The target is the enamine deaminase RidA, an enzyme that clears reactive intermediates of amino acid metabolism. Its site combines helical residues (V50, L51, D54, Q55, V57, A58, R95 and A98) with loop residues (D38, G45, A46, D48, S99 and P100).

Target sequence: MTISRSNPEGLHATPGYHHVTVVPAGRTAYLAGQCPLDPSGDLVGAGDLVLQVDQVVANTLVTLRSVGAGPEHVVRTVIYVASADRSALVSAWQRLTASPLSAAFSTASTLVGVAQLGYPGQLVELDVTAVLPD

The starting design is an 89-residue minibinder that meets this site through helix 1 (Q18 and Y19) and helix 5 (K67, Y70, D73, S74, R77 and Y81).

Starting sequence: GKLTEEEFKEILENLKEQYGLSDAQLAALEKIVKEFLGPDSIEEAMEDPEFFERFKEYLKDSGLSKKDQYIADSLARTIVYKAKKKKEQ

Modelled complex:
Amino acid sequence: MTISRSNPEGLHATPGYHHVTVVPAGRTAYLAGQCPLDPSGDLVGAGDLVLQVDQVVANTLVTLRSVGAGPEHVVRTVIYVASADRSALVSAWQRLTASPLSAAFSTASTLVGVAQLGYPGQLVELDVTAVLPD
Amino acid sequence: GKLTEEEFKEILENLKEQYGLSDAQLAALEKIVKEFLGPDSIEEAMEDPEFFERFKEYLKDSGLSKKDQYIADSLARTIVYKAKKKKEQ
Repeated sequence: MTISRSNPEGLHATPGYHHVTVVPAGRTAYLAGQCPLDPSGDLVGAGDLVLQVDQVVANTLVTLRSVGAGPEHVVRTVIYVASADRSALVSAWQRLTASPLSAAFSTASTLVGVAQLGYPGQLVELDVTAVLPD
Repeated sequence: GKLTEEEFKEILENLKEQYGLSDAQLAALEKIVKEFLGPDSIEEAMEDPEFFERFKEYLKDSGLSKKDQYIADSLARTIVYKAKKKKEQ
């Protein structure tokens, strides 16, 4: 049983994600939206998008490992960036795709700018779904 | 402000936990970061937006994997961020 990722004819070229990800029947992990907080719940990297992305990457890897999954098991991402500036969205995407979580972003992905995120000073949040290995 | 040895140790231990690193991996990353980000360079990094682009170029020739280059960059940014936060207190 294999995760399939495809880009159908007639769609635009992407910067690394696939338009469609199809998953077999099995166990699915829905991760809570990962925020740039340390284990004490304090914001890491106030005013610093790159450090916040790094913390979100680290937290996502911890959460994936807790269920025996890795970046290659991710089948859906939604990336929220609290900014009206498109360059911040590009920066977040570039940092995420250069990170140890990079394989996760070959899947079906959404990148969106939002007015606010839930924690004070929060600039980025990552919503991930993974299928668990046997 | 200048970070104490204890503050550096805390940053390194948090990084080790954050990325699931071995002691050997952490030592290699620390060595590379300290080669470029010495005590006087931390102040420069606080003020120069081009500093981390230069570090990124330095890392390309380091022999580190791309994953480890990312982690080294993250460590350097954390050091500078914490030093800046301490200075602002």

Every structure and outcome here is a computed prediction, and none has been checked by experiment. All substitutions are in the binder, and each round builds on the best design so far.

## Round 1: Q18M and R77D

The binder's Q18 rests on the target's A58, while R77 lies against the target's V50 and L51, close to the like charge of R95. Do Q18M and R77D help, hurt or make no difference?

They are predicted to hurt badly, and the model no longer places the binder reliably. Aspartate removes the like charge, but it is probably too short and polar to cover V50 and L51. Methionine may share the blame.

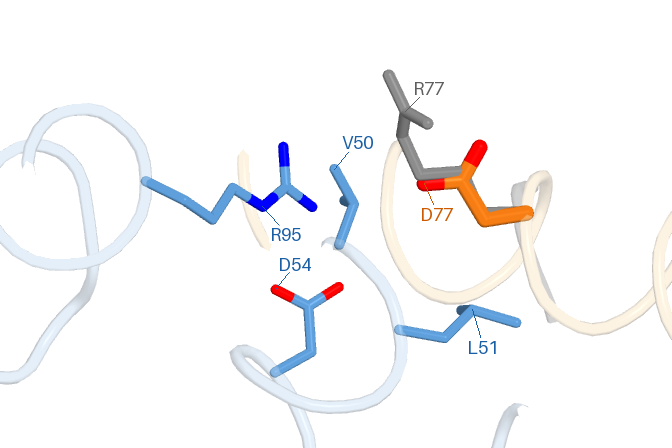
R77D near the target's V50, L51, D54 and R95, with the old side chain gray, the new one orange and target residues blue. The close-ups each come from a single predicted structure, whose polar contacts are dashed; the discussion ignores those that don't recur across predictions.

## Round 2: Y19K and K67R

Y19 and K67 of the binder both lean on the target's P100. Is combining Y19K with K67R favourable for binding?

No, it is predicted to be strongly unfavourable, and no dependable complex forms. K67R keeps its charge, whereas Y19K trades a ring suited to proline for a flexible, charged chain. That makes Y19K the likelier cause, though neither is tried alone.

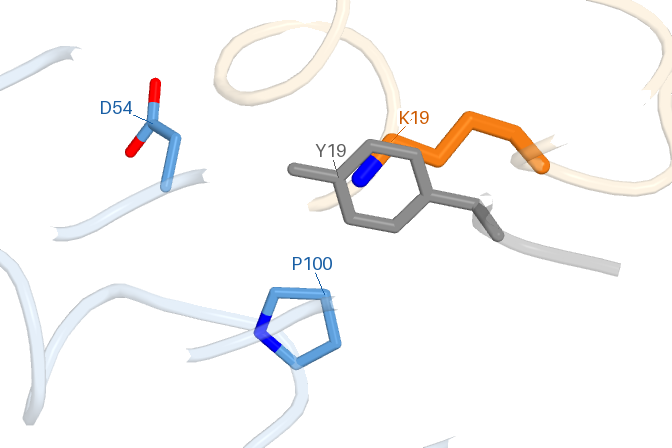
Y19K with the target's D54 and P100.

## Round 3: R77Y and T78R

The binder's R77 covers the target's V50 and L51, and its neighbour T78 only grazes L51. Does a variant with R77Y and T78R bind more tightly than the best design so far?

No, predicted binding is far weaker, and the binder's position becomes uncertain. A rigid ring may fit this patch less well than arginine's flexible stem, or the new bulk at 78 may crowd it.

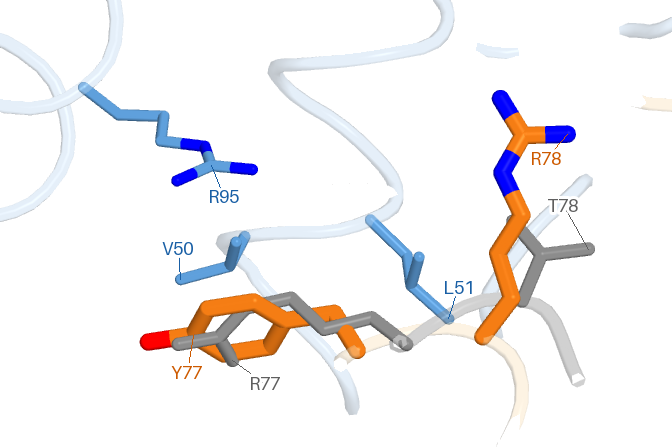
R77Y and T78R beside the target's V50, L51 and R95.

## Round 4: T78R and Y81L

The binder's T78 skims the target's L51. Y81 sits against G45 and L51 and hydrogen-bonds to the A46 backbone. How would you rate T78R with Y81L?

The pair is computed to be very harmful, leaving no trustworthy pose. Leucine's side chain cannot supply the bond to A46, but T78R appears in the previous setback too, so either could be responsible.

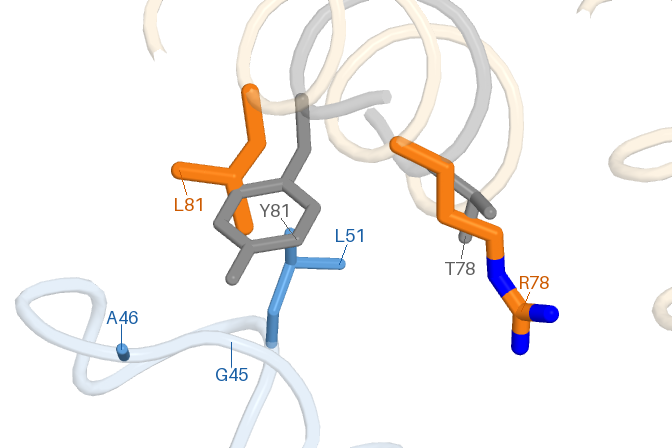
Y81L and T78R near the target's G45, A46 and L51.

## Round 5: K67M and S74W

The binder's K67 touches the target's P100, and S74 donates a hydrogen bond to the target's D54. Would K67M with S74W be a favourable change?

No, the prediction is heavily against it, and the binder finds no convincing placement. Tryptophan may be too large for serine's place beside the aspartate, although the effect of K67M cannot be separated out.

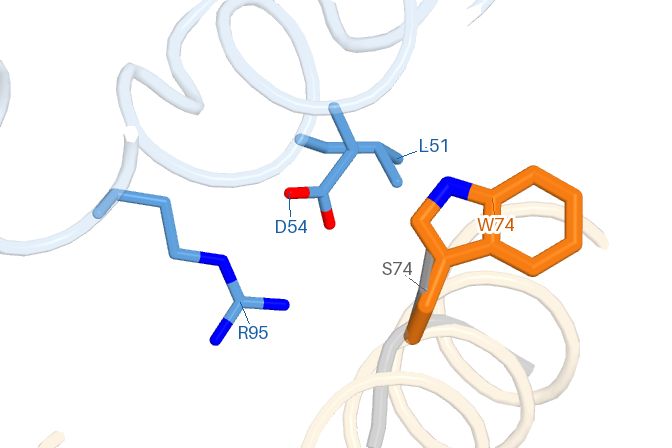
S74W with the target's L51, D54 and R95.

## Round 6: S74N and Y81H

The binder's S74 bonds to the target's D54, while Y81 contacts G45, L51 and the A46 backbone. Do S74N and Y81H tighten binding?

Yes, the variant is predicted to bind more tightly and becomes the best design so far. N74 keeps the bond to D54. H81 keeps tyrosine's contacts and adds packing against the target's D48, while the binder's Q18 gains a hydrogen bond to the target's Q55. Both replacements preserve hydrogen bonding, plausibly with a better fit, and both carry forward.

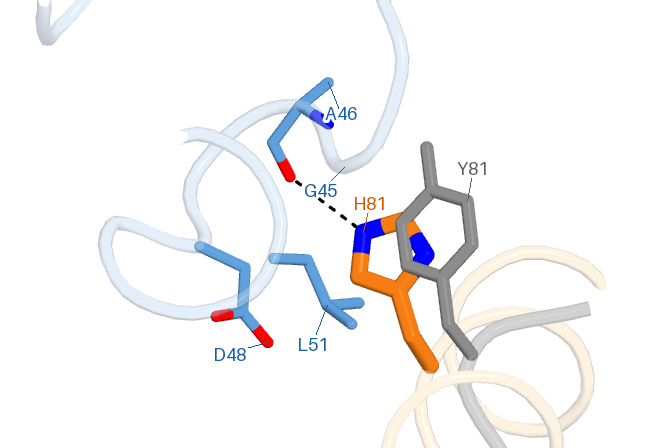
Y81H among the target's G45, A46, D48 and L51.

## Round 7: Y19Q and Y70N

The binder's Y19 now only brushes the target's D54. Y70 hydrogen-bonds to D54 and nestles against D54, R95, S99 and P100. Are Y19Q and Y70N helpful, harmful or neutral?

They are very harmful in the model. Q19 makes no lasting contact, and N70 exchanges all of tyrosine's interactions for a hydrogen bond to the target's A98 backbone. The binder's H81 also leaves D48. Losing the broad ring at 70 is probably the main cost.

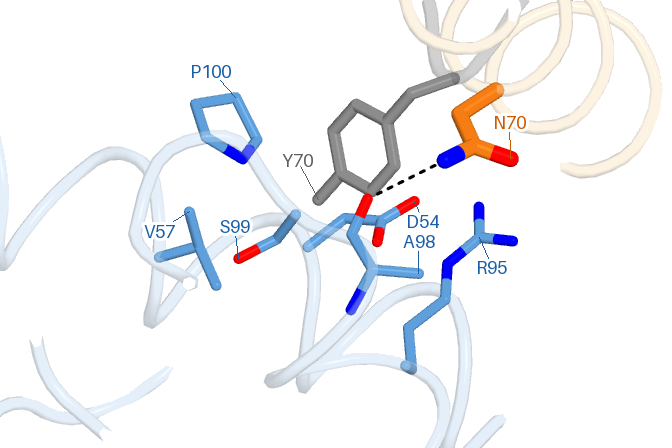
Y70N near the target's D54, R95, A98, S99 and P100.

## Round 8: D73Q and H81I

The binder's D73 forms a salt bridge with the target's R95, and H81 meets G45, A46, D48 and L51. Is it favourable to make D73Q and H81I?

No, it is expected to be highly unfavourable. Q73 holds R95 by a hydrogen bond alone, I81 retains only G45 and L51, and the binder's Q18 loses its bond to Q55.

There are gains: the binder's Y70 backbone bonds to R95, and R77 leaves R95 for a salt bridge with the target's D48. These apparently cannot make up for the polar contacts given up.

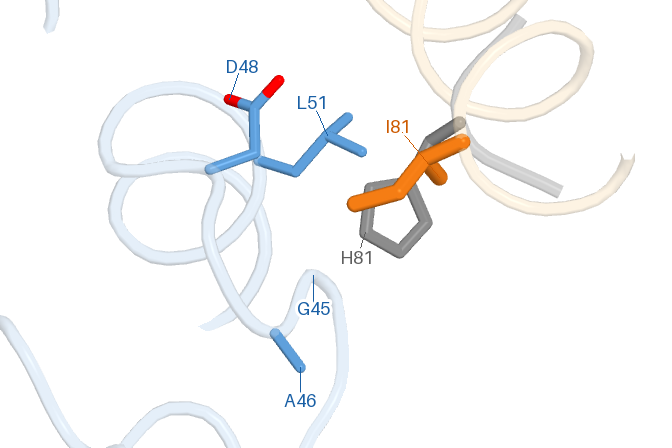
H81I with the target's G45, A46, D48 and L51.

## Round 9: N74V and H81Y

The binder's N74 bonds to the target's D54, and H81 lies along the G45 to D48 loop and L51. With N74V and H81Y, is binding tighter than in the best design so far?

No, modelled binding is much weaker, with no reliable arrangement of the two proteins. Tyrosine at 81 was tolerated in the starting design, so suspicion falls on valine, whose side chain cannot hydrogen-bond to D54.

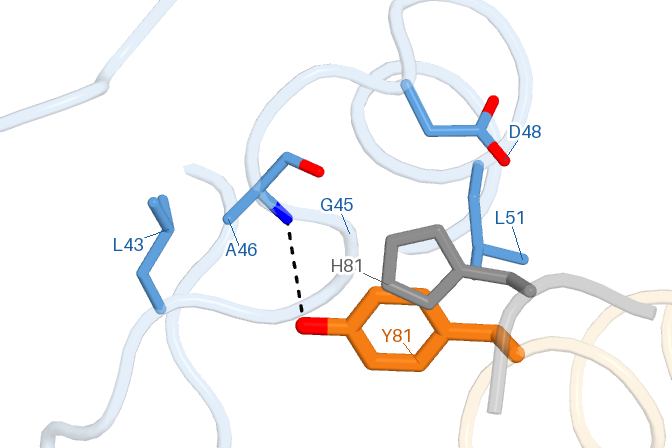
H81Y near the target's L43, G45, A46, D48 and L51.

## Round 10: Y70N and R77Q

The binder's Y70 spans the target's D54, R95, S99 and P100, while R77 covers V50 and L51. What is your rating of Y70N with R77Q?

The pair is predicted to hurt severely, and the pose becomes unreliable. Both side chains get shorter, which probably strips packing from both patches. Removing the like charge near R95 does not rescue the design.

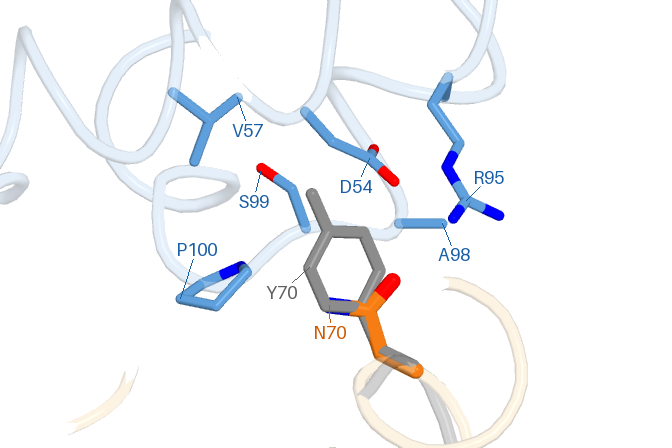
Y70N, with the variant laid onto the earlier design's pose, near the target's D54, R95, S99 and P100.

## Round 11: T4S and H81Y

The binder's T4 sits in a loop with no persistent target contact, and H81 touches the target's G45, A46, D48 and L51. Could T4S with H81Y be a favourable change?

No, it is computed to be unfavourable. S4 also stays clear of the target, and Y81 keeps the other contacts but loses D48. This suggests that histidine contributes to the gain in round 6, and that valine explains the more severe result in round 9.

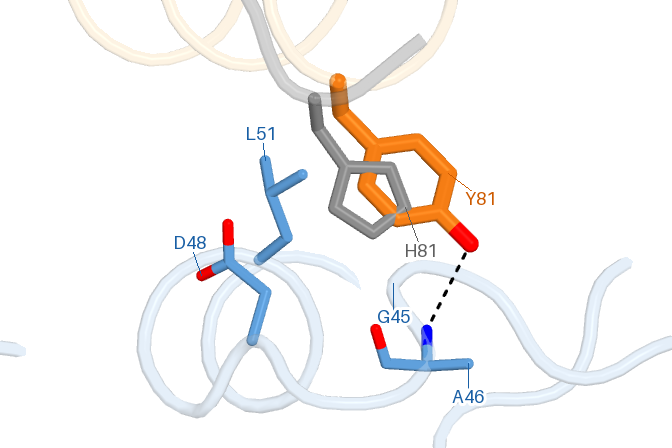
H81Y against the target's G45, A46, D48 and L51.

## Round 12: Y70S and T78I

The binder's Y70 bonds to the target's D54 and packs there and on R95, S99 and P100. T78 just reaches L51. Do Y70S and T78I give a tighter binder?

No, binding is expected to be far weaker. S70 keeps only P100, I78 still scarcely meets L51, and the binder's H81 loses both A46 and D48. The backbones of the binder's E17 and Q18 now bond to the target's R65, and Y19 rests on L61. The binder seems to shift without its large ring at 70.

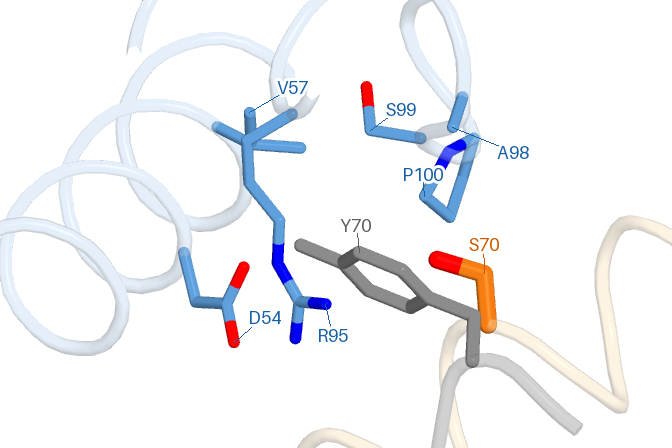
Y70S near the target's D54, R95, S99 and P100.

## Round 13: N14K and K85E

Neither the binder's N14, in helix 1, nor K85, in helix 5, stays in contact with the target. Do N14K and K85E help, hurt or change nothing?

They are predicted to help, and both carry forward into the new best design so far. K14 lightly touches the target's D38, and E85 lightly touches A46. Such faint contacts do not explain the gain, though a positive charge near D38 may contribute.

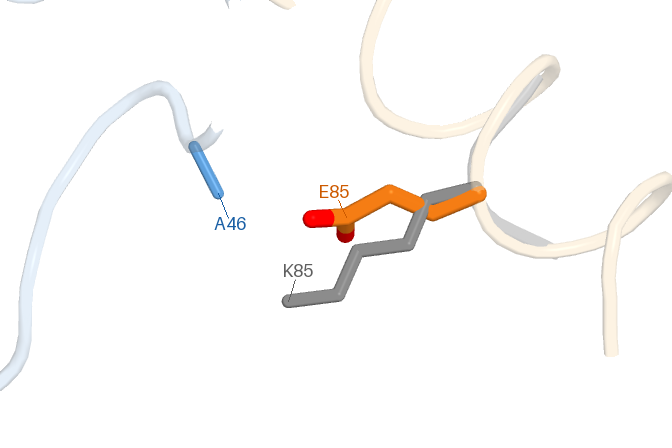
K85E beside the target's A46.

## Round 14: Q18T and R77K

The binder's Q18 bonds to the target's Q55 and rests on A58. R77 lies over V50 and L51, near R95. Is Q18T with R77K favourable?

No, the model finds it unfavourable. K77 reproduces arginine's contacts, like charge included, but T18 loses Q55 and hardly reaches A58. Threonine's shorter reach is the likelier cause.

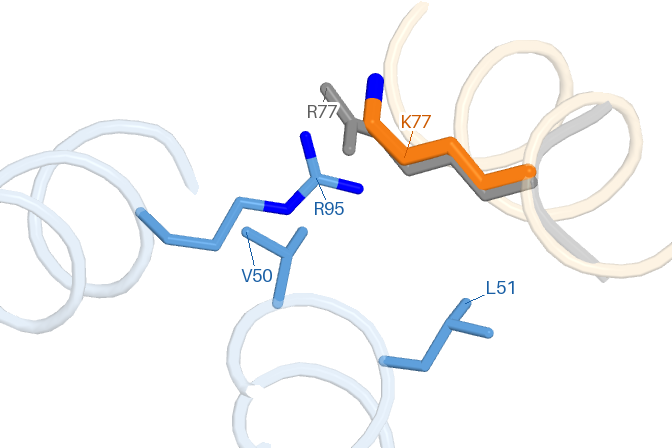
R77K with the target's V50, L51 and R95.

## Round 15: Y70H and T78E

The binder's Y70 engages the target's D54, R95, S99 and P100, while T78 sits at the edge of L51. Does the Y70H and T78E variant hold the target more tightly?

No, its predicted binding is far weaker, and no credible pose emerges. Histidine is aromatic but may be too short to bridge the same residues. Glutamate also brings negative charge toward the target's D54, so the cause remains open.

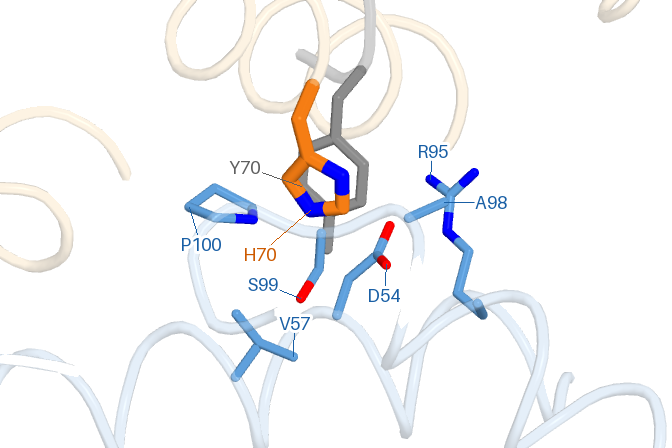
Y70H near the target's D54, R95, S99 and P100.

## Round 16: Y19K and N74F

The binder's Y19 grazes the target's D54, and N74 hydrogen-bonds to it. Would you rate Y19K with N74F as helpful, harmful or neutral?

It is very harmful by prediction, and the binder cannot be placed with confidence. Phenylalanine adds bulk and offers D54 no hydrogen bond, in line with the other hydrophobic replacements here. Y19K also features in round 2, however, and may contribute.

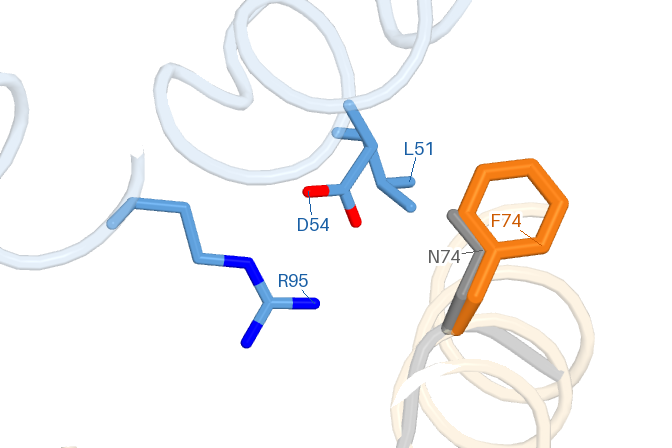
N74F beside the target's L51, D54 and R95.

## Round 17: Q18K and H81R

The binder's Q18 meets the target's Q55 and A58, and H81 packs against G45, D48 and L51 while bonding to the A46 backbone. Are Q18K and H81R a favourable pair?

No, they are computed to be strongly unfavourable. K18 keeps glutamine's contacts and adds packing on Q55. R81 keeps A46 and L51 but loses G45 and D48, which suggests that a hydrogen bond is not enough without a ring fitted against this loop.

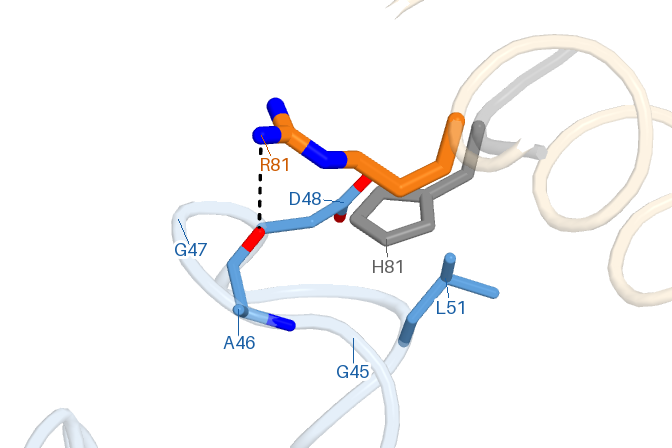
H81R among the target's G45, A46, G47, D48 and L51.

## What this target wants

The best design overall comes from round 13. It carries N14K, S74N, Y81H and K85E, and is predicted to be far better than the start, with a confidently modelled interface.

Final sequence: GKLTEEEFKEILEKLKEQYGLSDAQLAALEKIVKEFLGPDSIEEAMEDPEFFERFKEYLKDSGLSKKDQYIADNLARTIVHKAKEKKEQ

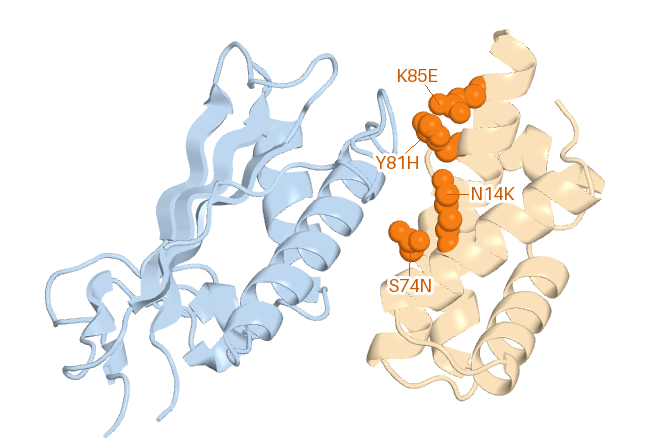
The whole final complex, with the target pale blue, the binder pale orange and side chains that differ from the start as orange spheres.

Helix 5 carries most of the interface. Since substitutions come in pairs, preferences at single positions are inferences. The predictions favor tyrosine at binder position 70, large enough to pack from the target's D54 across to P100 while bonding to D54. They favor aspartate at 73 opposite R95, and a small hydrogen-bond donor at 74 facing D54, with asparagine in the best design.

At 77 they favor a long side chain over V50 and L51, with arginine retained despite nearby R95. At 81 they favor a polar ring that fits the loop and bonds to the A46 backbone, histidine ahead of tyrosine. In helix 1, glutamine at 18 reaches Q55 and A58, while K14 and E85 are favored together at the margins of the site.

The predictions argue against shrinking Y70, putting hydrophobic side chains at 74, shortening R77 to a small polar residue or removing the ring at 81. Every variant that replaces Y19, K67 or T78 also fares poorly, although each carries another change that could be responsible.